Designing a minibinder against a VOC family protein

The starting design was a helical minibinder of 75 residues that lay against its target, a VOC family protein, mainly through its first and third helices.

Target sequence: MIQGFSHIQLVVRDVAASAAFYRTVLGMDDLTSGVLDSGPYAALRHPAAGFVVGLQTAAADDPSGTATPGVEHLSFAVTDLVALERLRADLAAEGFAVGEIFEEAVSHNVRLTDPDGLTVELTAPKPLSRPA

Starting design: SKRDKAKKAVFEIAAYFGLKSDEELIEAIVDILEEYGLDVMENIEEIASLIELYKEYGLSLDEFKSIYKSVIESR

Here is the predicted structure of the unmutated complex.
Amino acid sequence: MIQGFSHIQLVVRDVAASAAFYRTVLGMDDLTSGVLDSGPYAALRHPAAGFVVGLQTAAADDPSGTATPGVEHLSFAVTDLVALERLRADLAAEGFAVGEIFEEAVSHNVRLTDPDGLTVELTAPKPLSRPA
Amino acid sequence: SKRDKAKKAVFEIAAYFGLKSDEELIEAIVDILEEYGLDVMENIEEIASLIELYKEYGLSLDEFKSIYKSVIESR
Repeated sequence: MIQGFSHIQLVVRDVAASAAFYRTVLGMDDLTSGVLDSGPYAALRHPAAGFVVGLQTAAADDPSGTATPGVEHLSFAVTDLVALERLRADLAAEGFAVGEIFEEAVSHNVRLTDPDGLTVELTAPKPLSRPA
Repeated sequence: SKRDKAKKAVFEIAAYFGLKSDEELIEAIVDILEEYGLDVMENIEEIASLIELYKEYGLSLDEFKSIYKSVIESR
């Protein structure tokens, strides 16, 4: 049901510098990058292992003060939506405060908060076909 | 923002299909989605097909925009 690690989303001070670090140190490939209203973003993927490192800047209005670099969330891969729905239901029945499943462009996801306040995400890929 | 969410969705689509995207292409797609009031979430495979077409045939952005608008208006 759990297939492995999917991705980590990082809050960083300098997205370009961080992207260069992961590209060089871990041999990761650039996946995408750009500029959002909230600031620069980037993502890299390891060509053999398949995991992703996502990079974002802290929101300007973060009440925590410093926009401190850190882990925004950890995400683990789940086989598909059916497995994700079952896992969510089982976790809720066991008393975990598990969020509602939400949809993104290429995945369905659910989030929990671990005992230290870290956001943990479970990510189920959509069964999308390559067109053409 | 809503635009930021759409931009993120478009680059996730490109990445899912192993297609490298660039900022100008992402902006063009999002601009068209906004112009026609379309939800990226309801147009994922079409957007992926158009991104692949853009890269495979070396289209200019103007050519891409014309083709995408034509596809939308034909349905």

At one end of helix 1, the binder's D4, K7 and K8 gathered around target L36, while F11 rested on target T32 and Y41. At the other end, Y16 and F17 met the target's C-terminal tail. Helix 3 placed M41 and I44 against target A105 and reached the tail through E45, A48 and E52. All structures and outcomes here reflect a computed picture of the interface, and none was measured in a lab.

The first design carried D4G/F17S/I44L. D4 had hydrogen-bonded to the backbone of target D37 and S38, F17 had lain along target S129 to P131, and I44 had touched target A105. It ranked far lower than the start and could not be placed confidently on the target. Losing the F17 ring was a plausible cause, though the substitutions could not be separated.

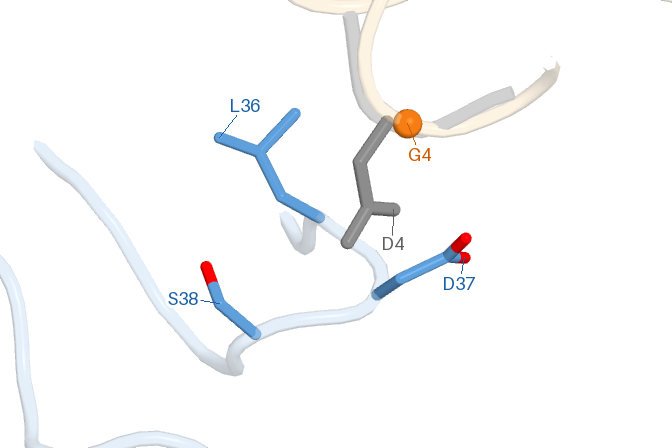
D4G beside target L36, D37 and S38, with the old side chain gray, the new one orange and target residues blue. Each close-up shows one of several predicted models, with close polar atoms joined by dashes; the discussion ignores those that don't recur across predictions.

F11K/M41L/S74N changed the ring lying on target T32 and Y41, the methionine spanning target E103 to A105, and a helix 4 serine with no lasting contact. The combination was predicted to be damaging. No reliable binding mode emerged, so there were no new contacts to explain why.

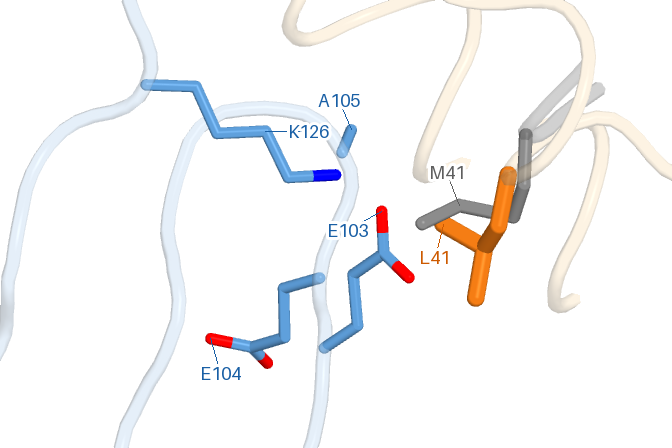
M41L with target E103, E104, A105 and K126.

In E12Q/S21A, the original glutamate had sat close to the like charge of target E104, and the loop serine had grazed target T32. This design ranked higher and became the current lead. Q12 packed against target E104 and hydrogen-bonded to it, while A21 only brushed target L31 to S33, and A48 lost contact with target P131. Trading charge repulsion for a hydrogen bond was the likeliest benefit.

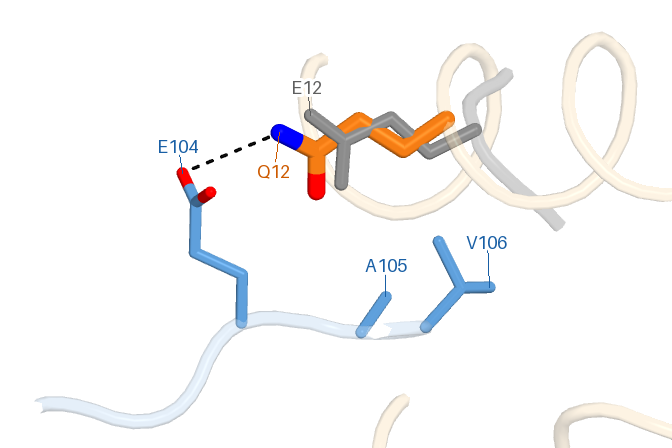
E12Q beside target E104, A105 and V106.

F11M/I44V/E52N was built on that lead, where F11 covered target T32 and Y41, I44 met target A105 and L128, and E52 had no consistent partner. The set was predicted to be advantageous and was carried forward. M11 and V44 kept the same partners, and N52 settled on target P131. A flexible chain at 11, less bulk at 44 or the added tail contact could each have helped.

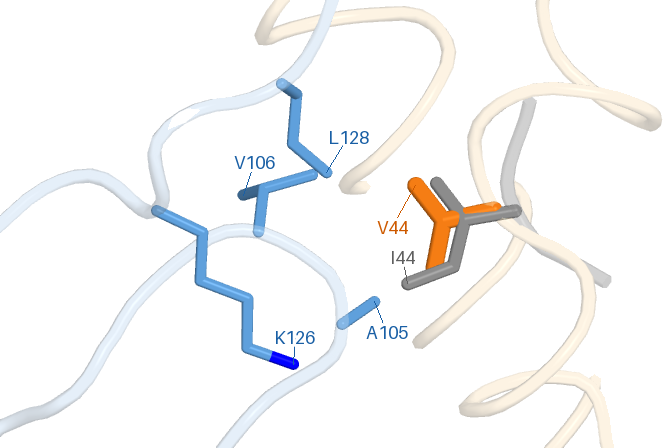
I44V among target A105, V106, K126 and L128.

Next came I13Y/Y16Q/K20Y. I13 had contacted target A105 and V106, Y16 had lain against target V106, P125 and L128, and K20 had skimmed target D30 and L31. The design ranked far below the current lead. Y13 exchanged target V106 for L128, Q16 no longer reached target P125, and contacts shifted along helix 1. Added bulk at 13 and a missing ring at 16 may have reseated the helix.

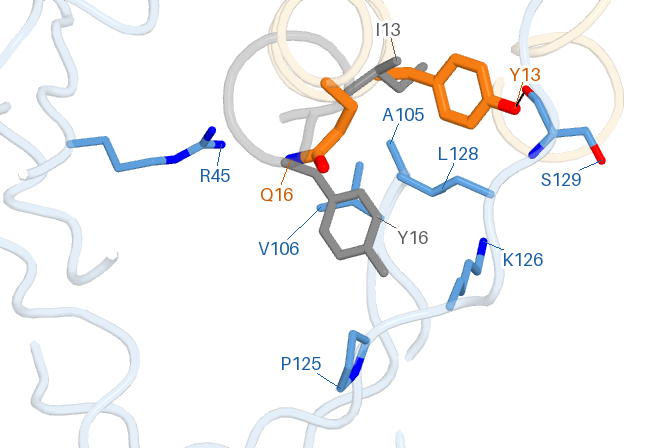
Y16Q and I13Y with nearby target residues, including A105, V106, P125 and L128.

L19F/A48E altered a loop leucine lightly touching target L31 and P131, and an alanine that rested on P131 again in the current lead. The pair was predicted to be severely damaging. F19 only grazed target L31, E48 stayed on the proline, and E45 lost its packing against target S129. A carboxylate probably suited the nonpolar proline ring poorly, although the larger residue at 19 may also have mattered.

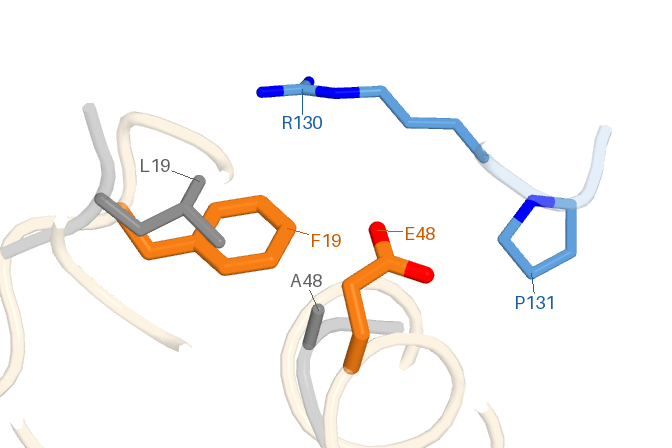
A48E and L19F with target R130 and P131.

Both substitutions in M41I/E45V fell on helix 3. M41 had spanned target E103 to A105, while E45 had lain against target L128 and S129, hydrogen-bonding to the serine's backbone. The result ranked lower. I41 missed target A105, and V45 scarcely met the tail. These short, branched side chains apparently lacked the reach, and a valine side chain cannot make that hydrogen bond.

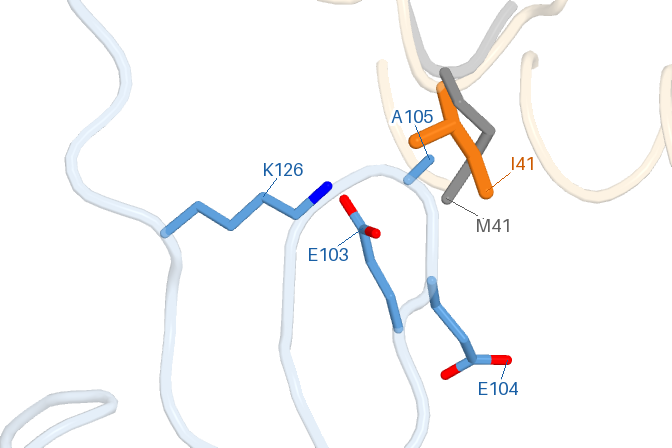
M41I beside target E103, E104, A105 and K126.

K8E/M11K/M41L replaced the lysine on target L36, the methionine on target T32 and Y41, and the methionine across target E103 to A105. It ranked below the current lead. K11 kept both partners, but E8 nearly lost target L36 and L41 retained only target A105. The thinner packing suggested that long, unbranched chains were useful at 8 and 41.

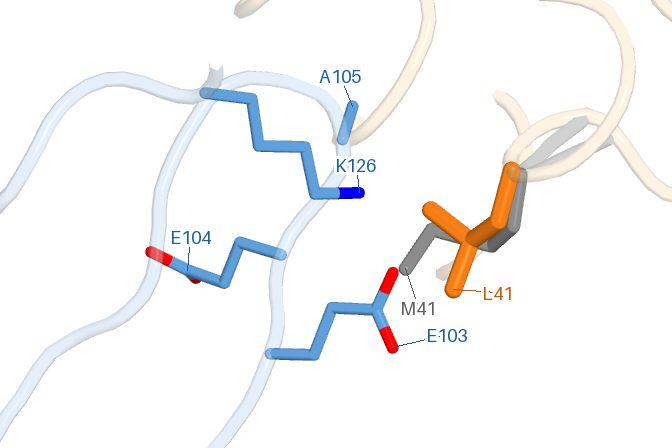
M41L near target E103, E104, A105 and K126.

Before A21W/E45Y, A21 shared a main-chain hydrogen bond with target L31, and E45 held the backbone of target S129. Introducing the two aromatics was predicted to be highly damaging. W21 lay on target T32 and S33 and bonded to the S33 backbone, while M11 lost target T32 and Y45 kept only target L128. The tryptophan's new contacts seemingly could not offset displaced neighbours and a looser hold on the tail.

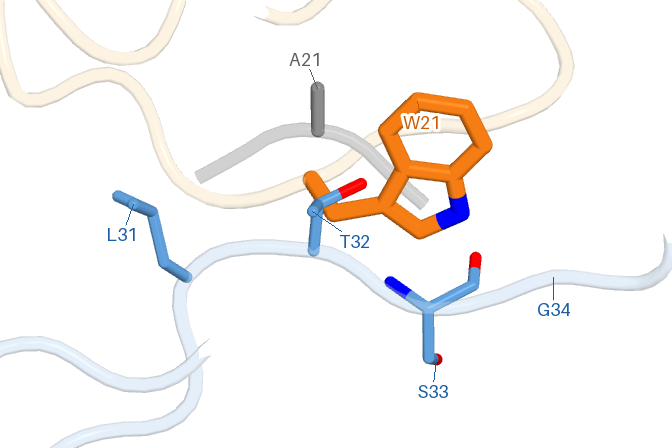
A21W alongside target L31, T32, S33 and G34.

K8W/F17D changed both ends of the helix 1 interface. K8 had touched target L36, and F17 had covered target L128 to P131, with its backbone bonded to R130. This design ranked far lower. W8 added a contact with target Y41, but D17 merely brushed target R130, and E45 let go of target S129. The tail probably needed a broad nonpolar surface more than a countercharge for its arginine.

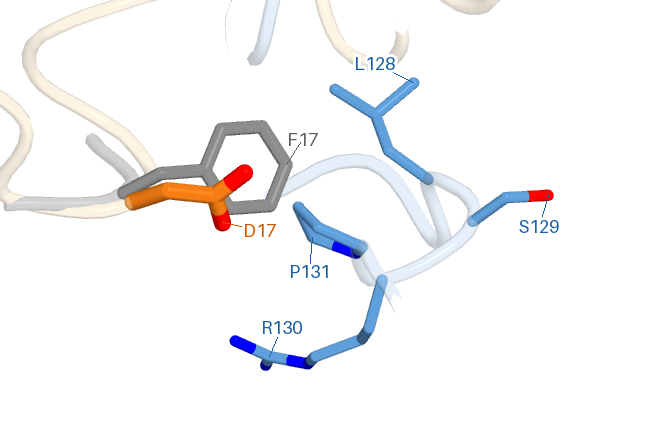
F17D with target L128, S129, R130 and P131.

I13M/V44I/E45D involved the isoleucine on target A105 and V106, the valine on target A105 and L128, and the glutamate bonded to target S129. Together they were predicted to be damaging. I44 kept its partners, but M13 lost target A105, D45 lost target S129, and Y16 came off target L128. Aspartate preserved the charge, so side-chain length seemed to matter at 45.

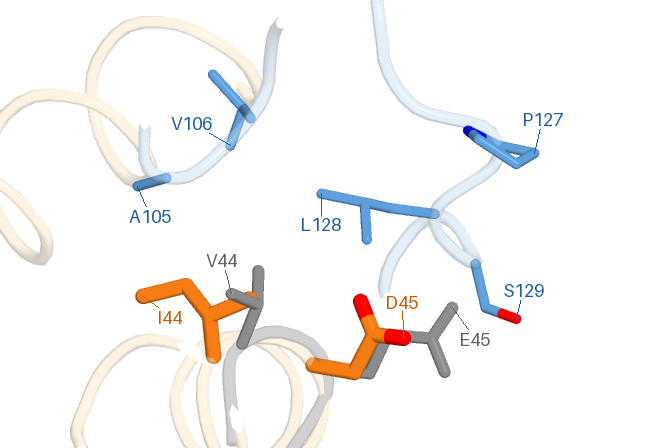
E45D and V44I with target A105, V106, P127, L128 and S129.

M11R/Q12E/M41K introduced charges where M11 had met target T32 and Y41, Q12 had bonded to target E104, and M41 had covered target E103 to A105. The design ranked lower. R11 preserved the packing, but E12 again faced a like charge, and K41 made only glancing contact despite the acidic residues nearby. This fitted the earlier suggestion that target E104 preferred a neutral hydrogen-bonding partner.

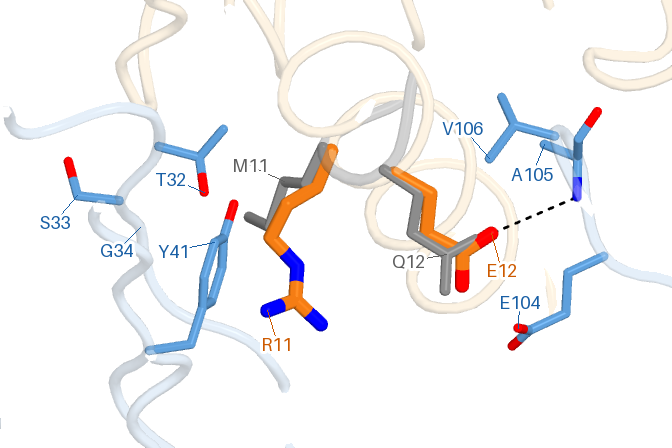
M11R and Q12E with surrounding target residues, including T32, Y41 and E104.

In K7V/F17Q/D22S, the outgoing residues were a lysine bonded to the backbone of target V35, the phenylalanine against the tail, and an aspartate grazing target S33. The predicted damage was large. V7 touched target L36 without the hydrogen bond, S22 had no stable partner, and Q17 only skimmed the tail. E45 again lost its bond to target S129, suggesting that the F17 ring helped position the tail for helix 3.

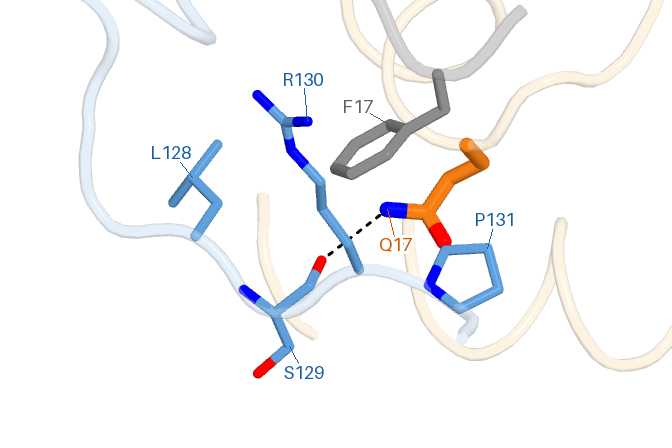
F17Q beside target L128, S129, R130 and P131.

I26T/V44L/N52F followed. I26 had lightly touched target S33, V44 had sat against target A105 and L128, and N52 had rested on target P131. It ranked far below the current lead. T26 made no lasting contact, L44 kept only target A105, and F52 moved to target R130. Q12 also lost its bond to target E104, and I13 came off target A105 and V106, perhaps because leucine crowded that loop.

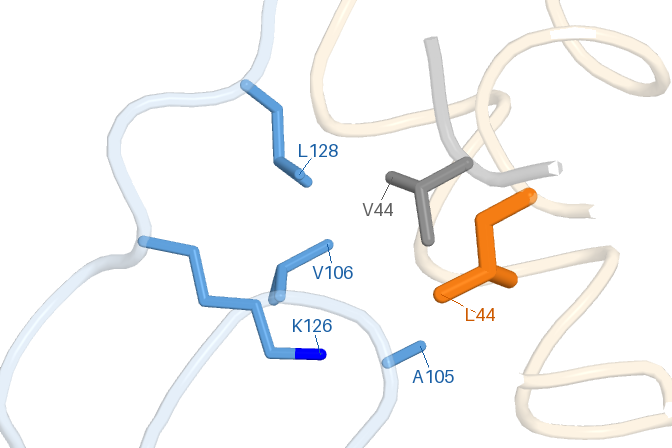
V44L among target A105, V106, K126 and L128.

A9L/I13W/Y16D reworked one face of helix 1, where A9 had grazed target A105, I13 had met target A105 and V106, and Y16 had bridged target V106, P125 and L128. The set was predicted to be severely damaging, and no dependable placement was found. As in the earlier design changing 13 and 16, crowding and loss of the tyrosine ring were both plausible causes.

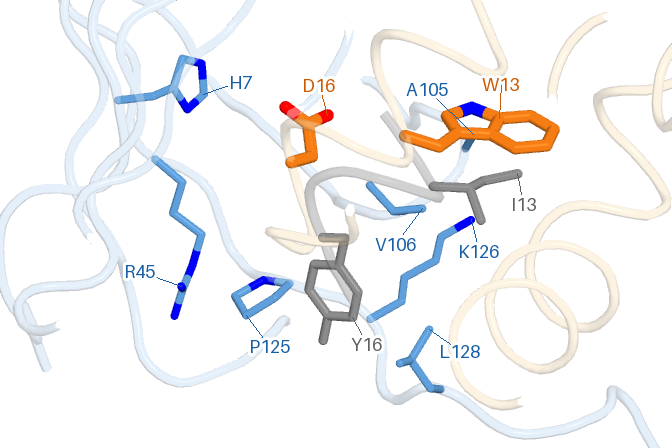
Y16D and I13W with nearby target residues, including A105, V106, P125 and L128.

A15V/G18D/E23G lay in and around the loop between helices 1 and 2. A15 and G18 had made only faint contacts around target L31 and R45, and E23 had leaned on target G34. This design ranked higher and became the current lead. V15 packed against target L31 and V52, D18 formed a salt bridge with target R45, and G23 made a main-chain hydrogen bond with target S33. I26 also gained contact with target Y41. Fuller nonpolar packing, charge pairing and a closer backbone approach may all have contributed.

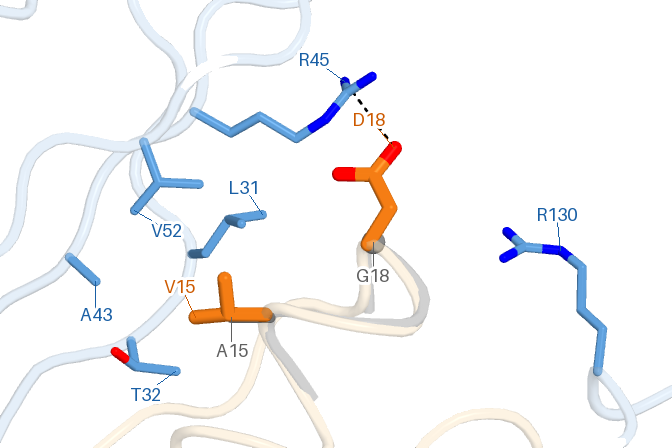
A15V and G18D with surrounding target residues, including L31, R45 and V52.

F17M/L19Y/E45R was made on that new lead. F17 had covered target L128 to P131, L19 had brushed target L31 and P131, and E45 had bonded to target S129. It ranked far lower. M17 had no steady partner, Y19 and R45 of the binder made only slight contacts, and V15 and G23 lost target V52 and S33, respectively. Hydrophobicity alone seemed insufficient at 17, though the charge reversal at 45 clouded that reading.

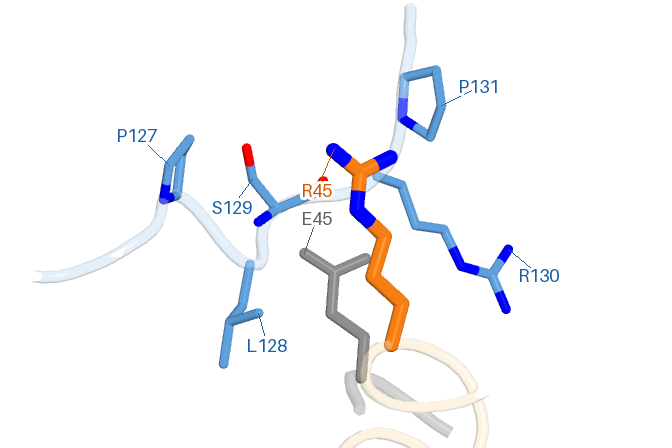
E45R alongside target P127, L128, S129, R130 and P131.

The best design overall therefore combined E12Q/S21A, F11M/I44V/E52N and A15V/G18D/E23G. It ranked far higher than the start, and its interface was predicted with confidence.

Final design: SKRDKAKKAVMQIAVYFDLKADGELIEAIVDILEEYGLDVMENVEEIASLINLYKEYGLSLDEFKSIYKSVIESR

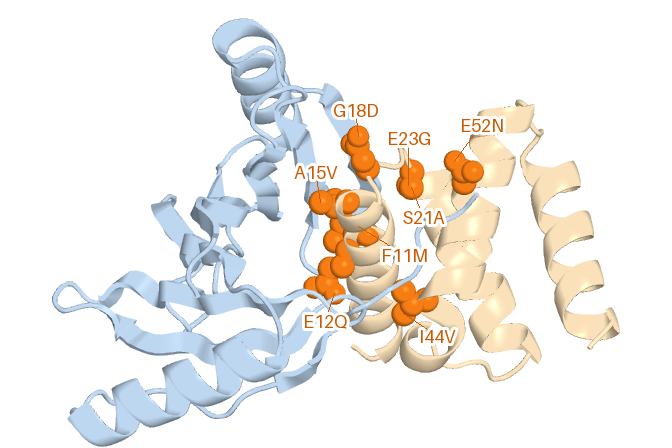
The whole final complex, with the target pale blue, the binder pale orange and side chains that differ from the start as orange spheres.

Because substitutions always came in groups, the preferences at single positions remained inferences. At the target's C-terminal tail, the predictions favored a binder with aromatic rings at 16 and 17, a glutamate at 45 long enough to reach the backbone of target S129, and modest, neutral side chains at 48 and 52 beside target P131. Around target E103 to V106, they favored a neutral amide at 12, isoleucine at 13, methionine at 41 and a compact valine at 44.

Along the target's strands, the predictions favored methionine at 11, valine at 15, an aspartate at 18 facing target R45, and small residues at 21 and 23 that allowed backbone pairing, with lysines retained at 7 and 8 over target L36. They argued against an acid facing target E104 or P131, charges at 11 or 41, extra bulk at 13, 21 or 44, and above all removing either ring at 16 or 17, since every design that did so ranked far lower.